The target was a putative 3-methyladenine DNA glycosylase from a candidate division Zixibacteria bacterium.

Target sequence, possibly a single domain of the protein: MSARIVEVEAYIGTDDPACHAARGRTERNAVMFGPPGYSYIYFIYGMYHCLNFVTEPEDRPAAVLLRAAEPVDGIELMQQRSSNSKLHELLNGPGKFCRAFGLGRGQNGIDLTGGELYLEDRQEEVANMGQSCRIGISVGKDLPWRFFDRESKSVSG

Starting minibinder sequence: QSRAAEYRAARRAGPSVPELYHIAELLFLPDIEDDPELLEEFERIEAALARALRAAGPDDPDRPGKLSEDARRELERMLERFVERYEERQRRRQ

Computed backbone of the complex, before any changes:
Amino acid sequence: MSARIVEVEAYIGTDDPACHAARGRTERNAVMFGPPGYSYIYFIYGMYHCLNFVTEPEDRPAAVLLRAAEPVDGIELMQQRSSNSKLHELLNGPGKFCRAFGLGRGQNGIDLTGGELYLEDRQEEVANMGQSCRIGISVGKDLPWRFFDRESKSVSG
Amino acid sequence: QSRAAEYRAARRAGPSVPELYHIAELLFLPDIEDDPELLEEFERIEAALARALRAAGPDDPDRPGKLSEDARRELERMLERFVERYEERQRRRQ
Repeated sequence: MSARIVEVEAYIGTDDPACHAARGRTERNAVMFGPPGYSYIYFIYGMYHCLNFVTEPEDRPAAVLLRAAEPVDGIELMQQRSSNSKLHELLNGPGKFCRAFGLGRGQNGIDLTGGELYLEDRQEEVANMGQSCRIGISVGKDLPWRFFDRESKSVSG
Repeated sequence: QSRAAEYRAARRAGPSVPELYHIAELLFLPDIEDDPELLEEFERIEAALARALRAAGPDDPDRPGKLSEDARRELERMLERFVERYEERQRRRQ
């Protein structure tokens, strides 16, 4: 099962009031204070999981939220899990992504450089990248840390 | 300045209930992880929010339905009561 990332948001630690690390380390966010290249998965509103990638070294708690992707391999299983056959609707949201990929707390704090869940650089360029303020947050609304592929139908917003 | 004061300042800006819950999570969860009573109350609010969002809308985890007025008022009341209990704990620690 694989997908191409088309929309992300950055959360940049103590200067970012929307970042989980803004008020310091907790049991929940401890992964953010560790080495880069690890997953940080949390459950929000009692409804869905969000997948984040830890991006900075120890003492710089930052992460990138995966907001949307285009399905590539394993589409039939994604459609089953989502009860939805429309390709551009399978992964066009962070909760949808985790539902389709079967991700939850069991995949929190794992090494994304290989194994069960991993990131791969296929040297693909995004010809028309967009940048905007982040979606669905109530604080830090002015920070322009959302990045997306303007050509993708799978972008969430 | 206290976390409760920050919460109330943010509430005056008029955020939706899911936004207000998220603000409360950011402000209070780091300070209540070792307090089973406050943590349990906060978890009850999360469960109530999840039930209300599921009842309100389509089966889309990223686009929860709009809360009914009754659910919105109940959840706002639950959040305010939590903040009052948090303030009471802070006074006891003095």

All structures and outcomes described here were computed, and none was tested by experiment.

The first mutant, Ala50Gly in helix 3 of the binder, was predicted to improve binding. The starting design could not be placed on the target with confidence, whereas the mutant brought Gly50 into light contact with target Tyr45, Gly46 and Met47. Glycine usually costs a helix some stability, but removing the methyl group may have let this helix approach the target loop more closely. The mutant became the reference, the design on which further replacements were made and against which they were judged.

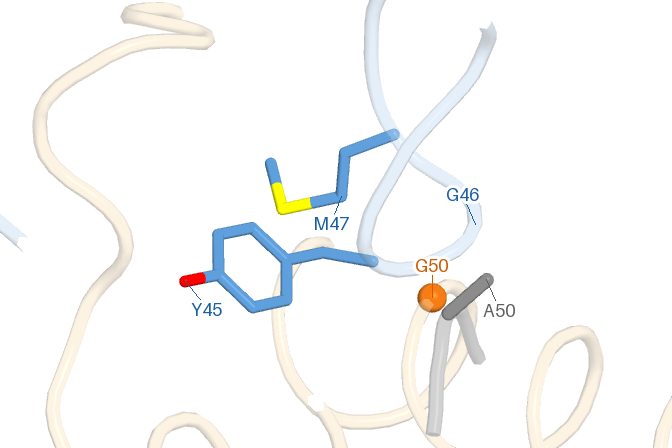
Ala50Gly beside target Tyr45, Gly46 and Met47, with the old side chain in gray, the new residue in orange and target residues in blue. Dashes in these pictures mark polar contacts in a single prediction; only those that persist from model to model count as bonds in the text.

With Tyr21Trp/His22Trp/Asp62Phe, the modelled interface improved greatly. In binder helix 2, Tyr21 and His22 had both rested on target Tyr45. Trp21 kept that contact and added target Ile44, while Trp22 lay against target Tyr11, His20, Ile44 and Ile137 and hydrogen bonded to the backbone of Ala18. Tryptophan suits such a site because it combines a broad nonpolar face with a hydrogen bond donor. In a binder loop, Asp62 had touched target Gly93, Pro94 and Gly95, with hydrogen bonds to the backbone of Gly95 and Lys96. Phe62 gave up those bonds and packed against target Arg67, Gly93, Pro94, Ile135 and Ser156.

Elsewhere, binder Glu19 gained target Ile137, binder Leu26 gained Ala18, and binder Ile23 moved from Ser138 to Val139, although binder Glu33 lost a hydrogen bond to the backbone of target Arg28. Burial of more nonpolar surface probably accounted for the gain, but the share of each replacement could not be separated. All three were carried into the new reference.

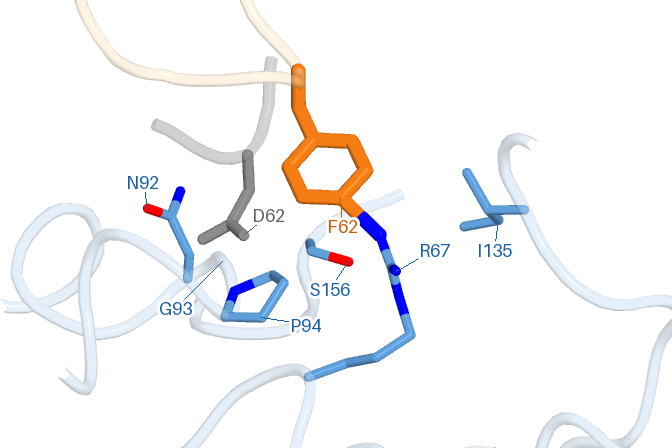
Asp62Phe, with the old binder superposed on the new pose, near target Arg67, Gly93, Pro94, Ile135 and Ser156.

Glu19Arg/Leu26Ile/Glu46Gln was predicted to weaken binding severely, and no reliable binding mode remained. In the reference, binder Glu19 lay along target Gly136, Ile137 and Ser138, and binder Leu26 against Ala18 and His20. Glu46, in binder helix 3, fitted against target Ile44, Tyr45 and Gly46 and hydrogen bonded to the backbone of the latter two. A carboxylate is a strong acceptor for backbone NH groups, a role that the neutral amide of glutamine may fill less well. The charge reversal at 19 or the altered branching at 26 could also have been responsible. The reference was retained.

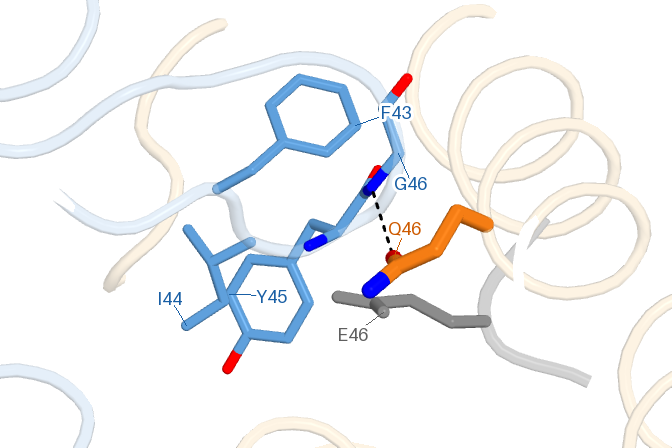
Glu46Gln beside target Phe43, Ile44, Tyr45 and Gly46.

The mutant Trp22Leu/Ile23His/Leu26Ile, confined to binder helix 2, was inferior by the score and was set aside. Leu22 only grazed target His20, Ile44, Tyr45, Gly136 and Ile137, losing both the packing on Tyr11 and the hydrogen bond to Ala18. Binder His23 still met target Val139, and binder Ile26 met Ala18, Cys19 and His20. New contacts from binder Leu27 and Pro30 to target Arg23, and from binder Leu29 to Thr26, did not compensate. The likeliest cause was that leucine was too small for the space tryptophan had filled, though it was not tested alone. The mutant also showed that isoleucine at 26 did not always prevent docking.

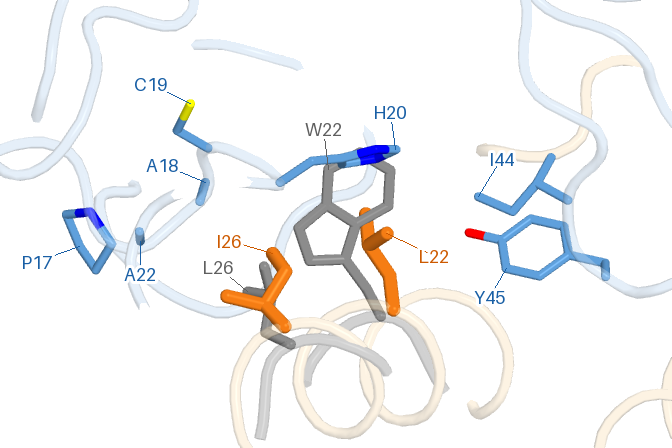
Trp22Leu and Leu26Ile among target Pro17, Ala18, Cys19, His20, Ala22, Ile44 and Tyr45.

Pro64Gln left predicted binding essentially unchanged. Neither residue at this binder loop position made a lasting contact with the target, and the rigidity of proline appeared to be dispensable here. The replacement was not kept.

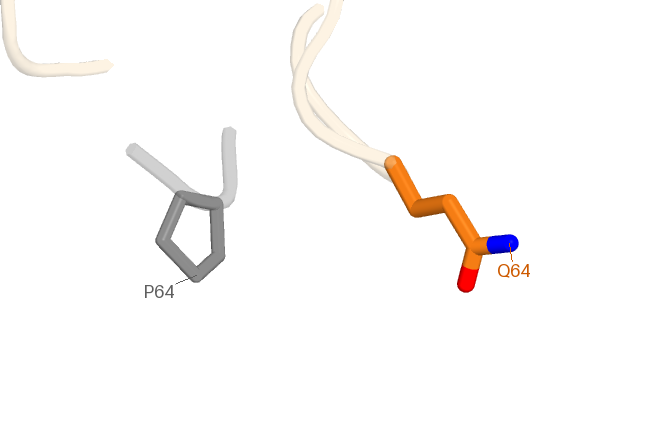
Pro64Gln, with the old binder superposed on the new pose and no target residue near enough to draw.

The modelled interface deteriorated with Glu25Met/Asp59Glu. Glu25, in binder helix 2, had formed a salt bridge with target Arg28, whereas the uncharged Met25 packed against target His20. In the binder loop, Asp59 had paired with target Arg99, but Glu59 only brushed Tyr48 and Lys96. Binder Glu46 took up a salt bridge with Arg28, and binder Trp22 exchanged target Tyr11 for Tyr42, while binder Pro18 and Glu19 lost Tyr45 and Ile137, respectively. Removing the original charge pairs may thus have shifted helix 2 in its site. The reference stood.

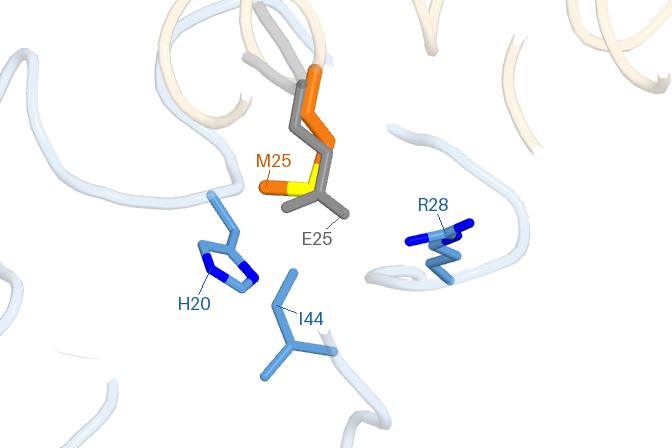
Glu25Met near target His20, Arg28 and Ile44.

Asp59Glu alone scored about level with the reference and was not adopted. The longer side chain lost the salt bridge to target Arg99 and found no stable partner, while binder Phe62 gained a contact with target Cys50. That salt bridge therefore seemed to contribute little. By inference, the loss in the preceding mutant arose mainly from Glu25Met, or from its combination with Asp59Glu.

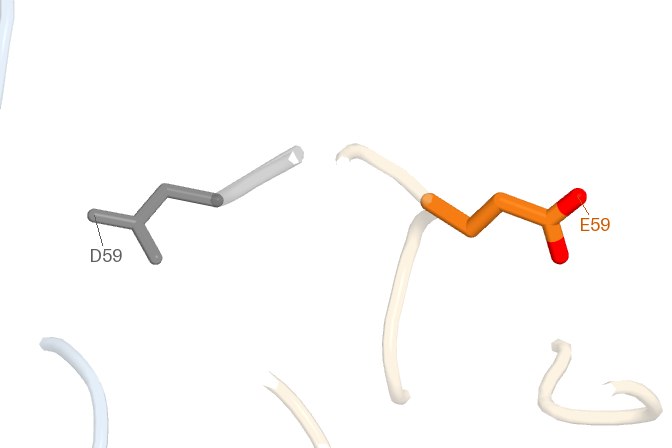
Asp59Glu, with the old binder superposed on the new pose and no target residue within drawing range.

Leu26Ala was predicted to impair binding greatly. Binder Leu26 had reached from helix 2 to target Ala18 and His20, and with alanine in its place the binder had no dependable position on the target. Since alanine favors helices, lost nonpolar packing was a more plausible cause than a disrupted helix. Leucine was retained.

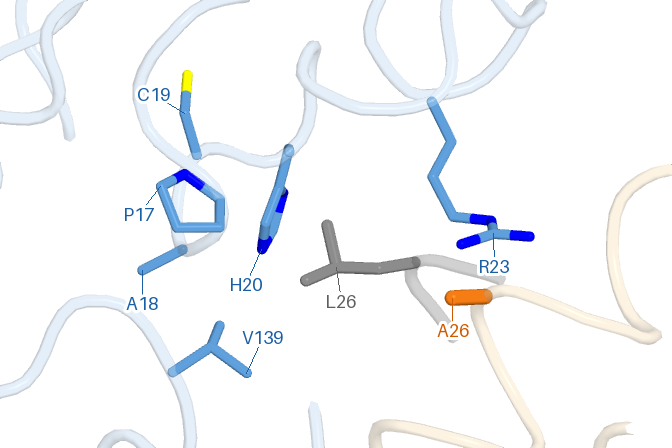
Leu26Ala facing target Pro17, Ala18, Cys19, His20, Arg23 and Val139.

Leu26Phe/Gly50Asn was far inferior by the score, and the mutant could not be docked with confidence. In the reference, alongside the packing of binder Leu26 on target Ala18 and His20, the backbone of binder Gly50 hydrogen bonded directly to the backbone of target Tyr45. So close an approach leaves little room for a side chain, and asparagine may have obstructed it. The rigid ring of phenylalanine might equally have fitted poorly at 26. Either could explain the result, and neither was kept.

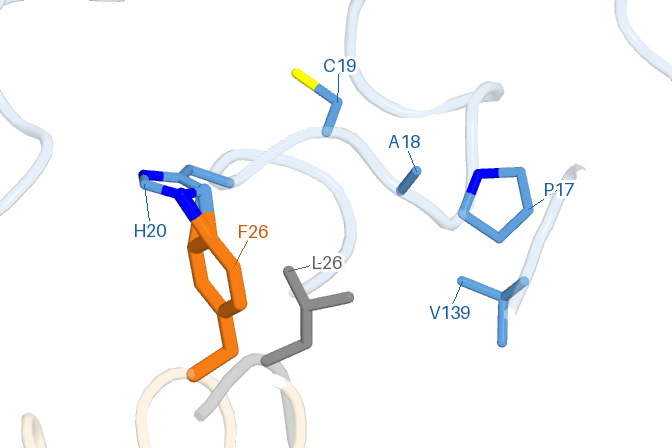
Leu26Phe beside target Pro17, Ala18, Cys19, His20 and Val139.

Phe62Tyr made no appreciable difference to predicted binding. Binder Phe62 had packed against target Arg67, Gly93, Pro94, Ile135 and Ser156, whereas Tyr62 lay against Tyr45 and Gly136. That the ring could change neighbors without penalty suggested an adaptable loop with more than one acceptable resting place. Phenylalanine stayed in the reference.

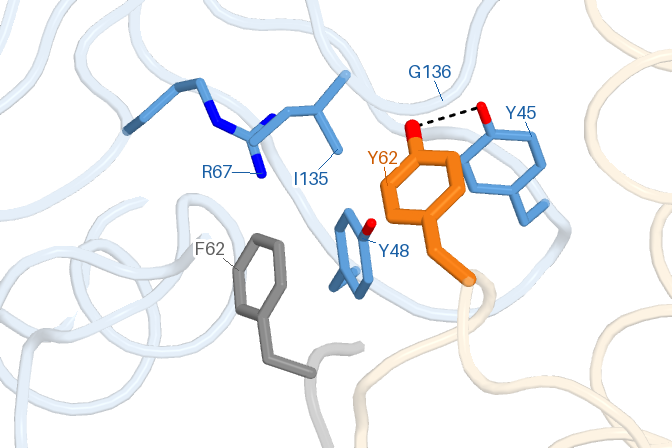
Phe62Tyr, with the old binder superposed on the new pose, near target Tyr45, Tyr48, Arg67, Ile135 and Gly136.

Glu6Gln, in binder helix 1, was predicted to weaken binding sharply. Glu6 had formed a salt bridge with target Arg23, and the mutant had no well-defined binding mode. Glutamine preserves nearly the size and shape of glutamate while removing its charge, so this single replacement pointed to the negative charge as the important property. The reference kept Glu6.

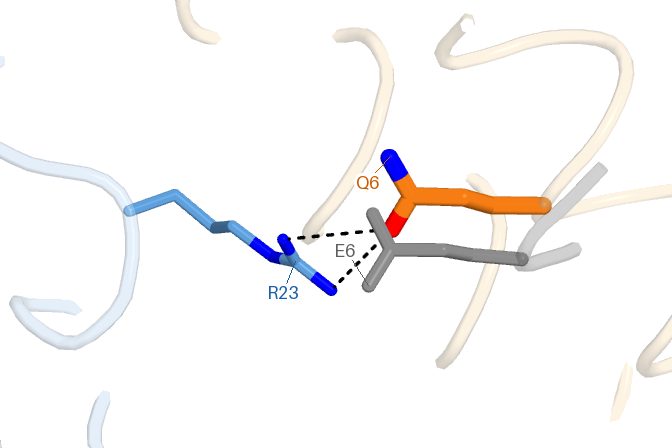
Glu6Gln opposite target Arg23.

With Asp60Phe/Arg63Leu, the modelled interface deteriorated badly, leaving no trustworthy placement of the binder. Both loop residues had been near target Lys96, Asp60 packing against it and Arg63 bringing a like charge close by. Removing that repulsion might have been expected to help, but the mutant also took an acid away from the lysine and put two hydrophobic side chains into a polar loop. Their effects could not be distinguished, and both were discarded.

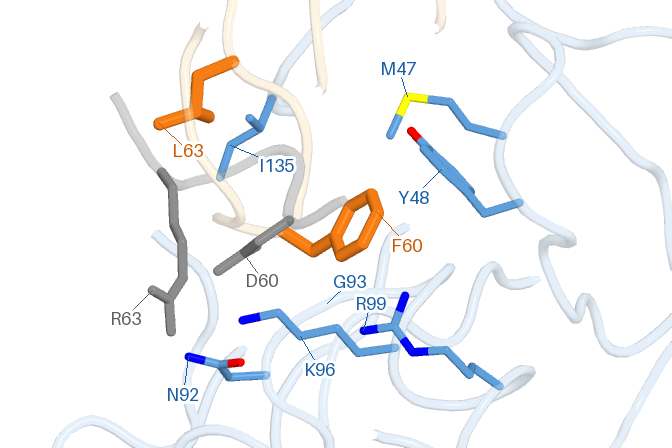
Asp60Phe and Arg63Leu near target Met47, Tyr48, Lys96, Arg99 and Ile135.

Gly50Phe/Asp60Ser was predicted to impair binding markedly and likewise yielded no convincing complex. A phenyl ring at binder position 50 would be hard to accommodate while preserving the backbone hydrogen bond to target Tyr45, a reading consistent with the poor results for designs bearing alanine or asparagine there. Serine at binder position 60, however, also removed the acid beside target Lys96 and may have contributed. The reference was unchanged.

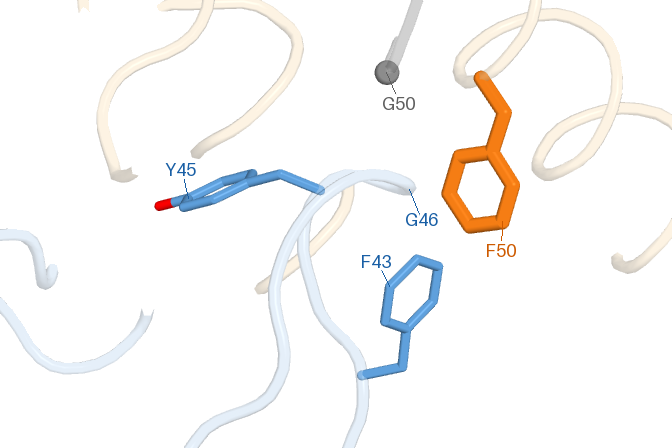
Gly50Phe against target Phe43, Tyr45 and Gly46.

Pro15Ala/Ile23Leu was superior by the score. Ala15, in the binder loop before helix 2, made only glancing contact with target Ser138, as proline had, and binder Leu23 packed on target Val139, as isoleucine had. Some packing was even lost, between binder Glu19 and target Ser138, binder Leu26 and target His20, and binder Glu33 and target Glu27. The contacts therefore did not explain the gain. Leucine's greater preference for helices, or a less constrained loop, may have helped. The mutant became the reference, with both replacements.

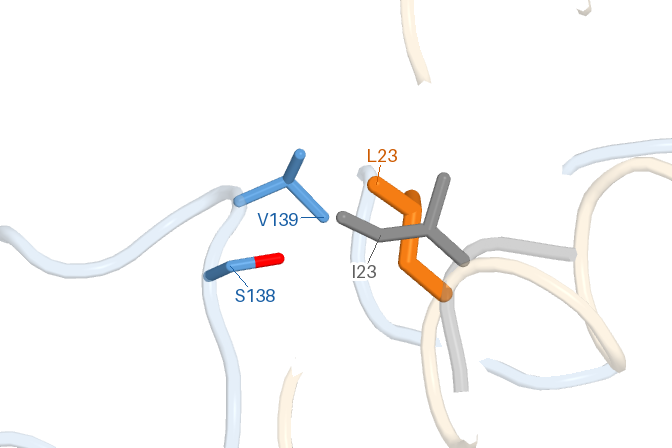
Ile23Leu beside target Ser138 and Val139.

Pro58Ala/Phe82Leu was far inferior by the score and was not carried forward. In the binder loop, Pro58 had lightly touched target Met47, and Ala58 made a hydrogen bond through its backbone to target Tyr48. Position 82, in binder helix 4, had no persistent target contact with either side chain. Binder Arg3 gained a hydrogen bond to the backbone of target Arg23, and binder Leu26 and Glu33 recovered their packing on His20 and Glu27. However, binder Glu19 lost target Gly136 and Ile137, and binder Trp21 lost Ile44. These distant changes suggested an indirect effect on how helix 2 was presented.

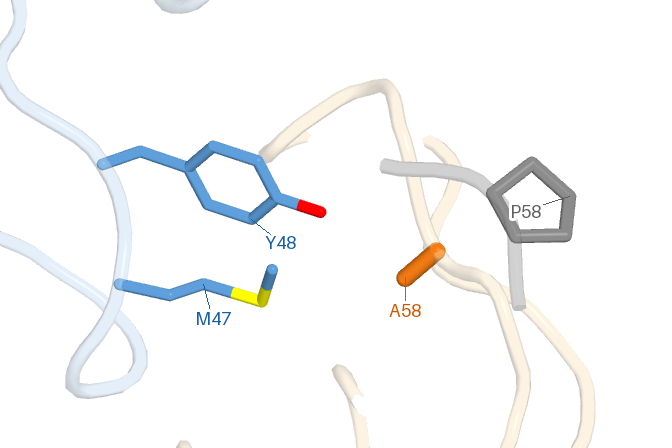
Pro58Ala, with the old binder superposed on the new pose, near target Met47 and Tyr48.

Asp59Glu/Phe82Leu was predicted to weaken binding greatly, and the reference again stood. Binder Asp59 now only skimmed target Met47 and Tyr48, whereas Glu59 gained a salt bridge with Arg99 and a hydrogen bond from its backbone to Tyr48. Binder Leu82 remained out of steady contact, and binder Trp21 and Glu25 both lost target Ile44. Since Asp59Glu had been neutral in the earlier reference, and both mutants containing Phe82Leu fared badly, the latter replacement was the probable cause, although it was never tested alone. Phe82 may support the binder's own fold and so help to position the helices that meet the target.

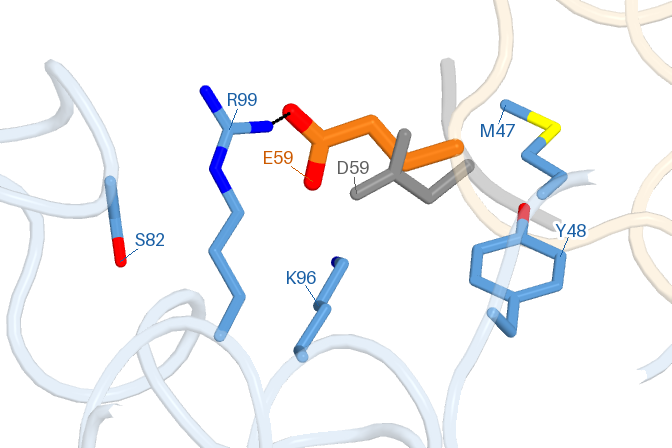
Asp59Glu near target Met47, Tyr48, Lys96 and Arg99.

The best design overall thus carried Pro15Ala/Tyr21Trp/His22Trp/Ile23Leu/Ala50Gly/Asp62Phe. It was far superior to the starting design by the score, and its interface was predicted with confidence.

Final sequence: QSRAAEYRAARRAGASVPELWWLAELLFLPDIEDDPELLEEFERIEAALGRALRAAGPDDPFRPGKLSEDARRELERMLERFVERYEERQRRRQ

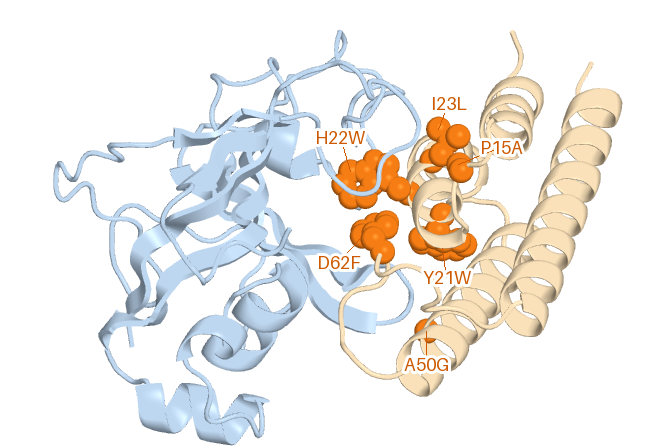
The complete final complex, with the target in pale blue, the binder in pale orange and side chains that differ from the start as orange spheres.

For this target, the predictions favored an interface carried by binder helices 2 and 3. Helix 2 did best with large aromatic side chains at 21 and 22, the first on target Ile44 and Tyr45, the second among Tyr11, His20, Ile44 and Ile137 and hydrogen bonded to the backbone of Ala18. Leucines at binder positions 23 and 26 extended this packing to target Val139, Ala18 and Arg23. On helix 3, the favored arrangement was glycine at 50, allowing backbone to meet backbone at target Tyr45, with Glu46 hydrogen bonded to the same target loop. Acids were preferred at binder positions 6 and 25, opposite target Arg23 and Arg28. The binder loop accepted either phenylalanine or tyrosine at 62, both modelled against target Tyr45 and Gly136, and tolerated the single replacements at 59 and 64.

The clearest things to avoid, according to the predictions, were neutralizing binder Glu6 and truncating Leu26. Evidence from combined replacements also argued against a side chain at 50, a smaller residue at 22, loss of the acids at 19, 25, 46 or 60, and shrinking Phe82, even though that residue made no steady contact with the target.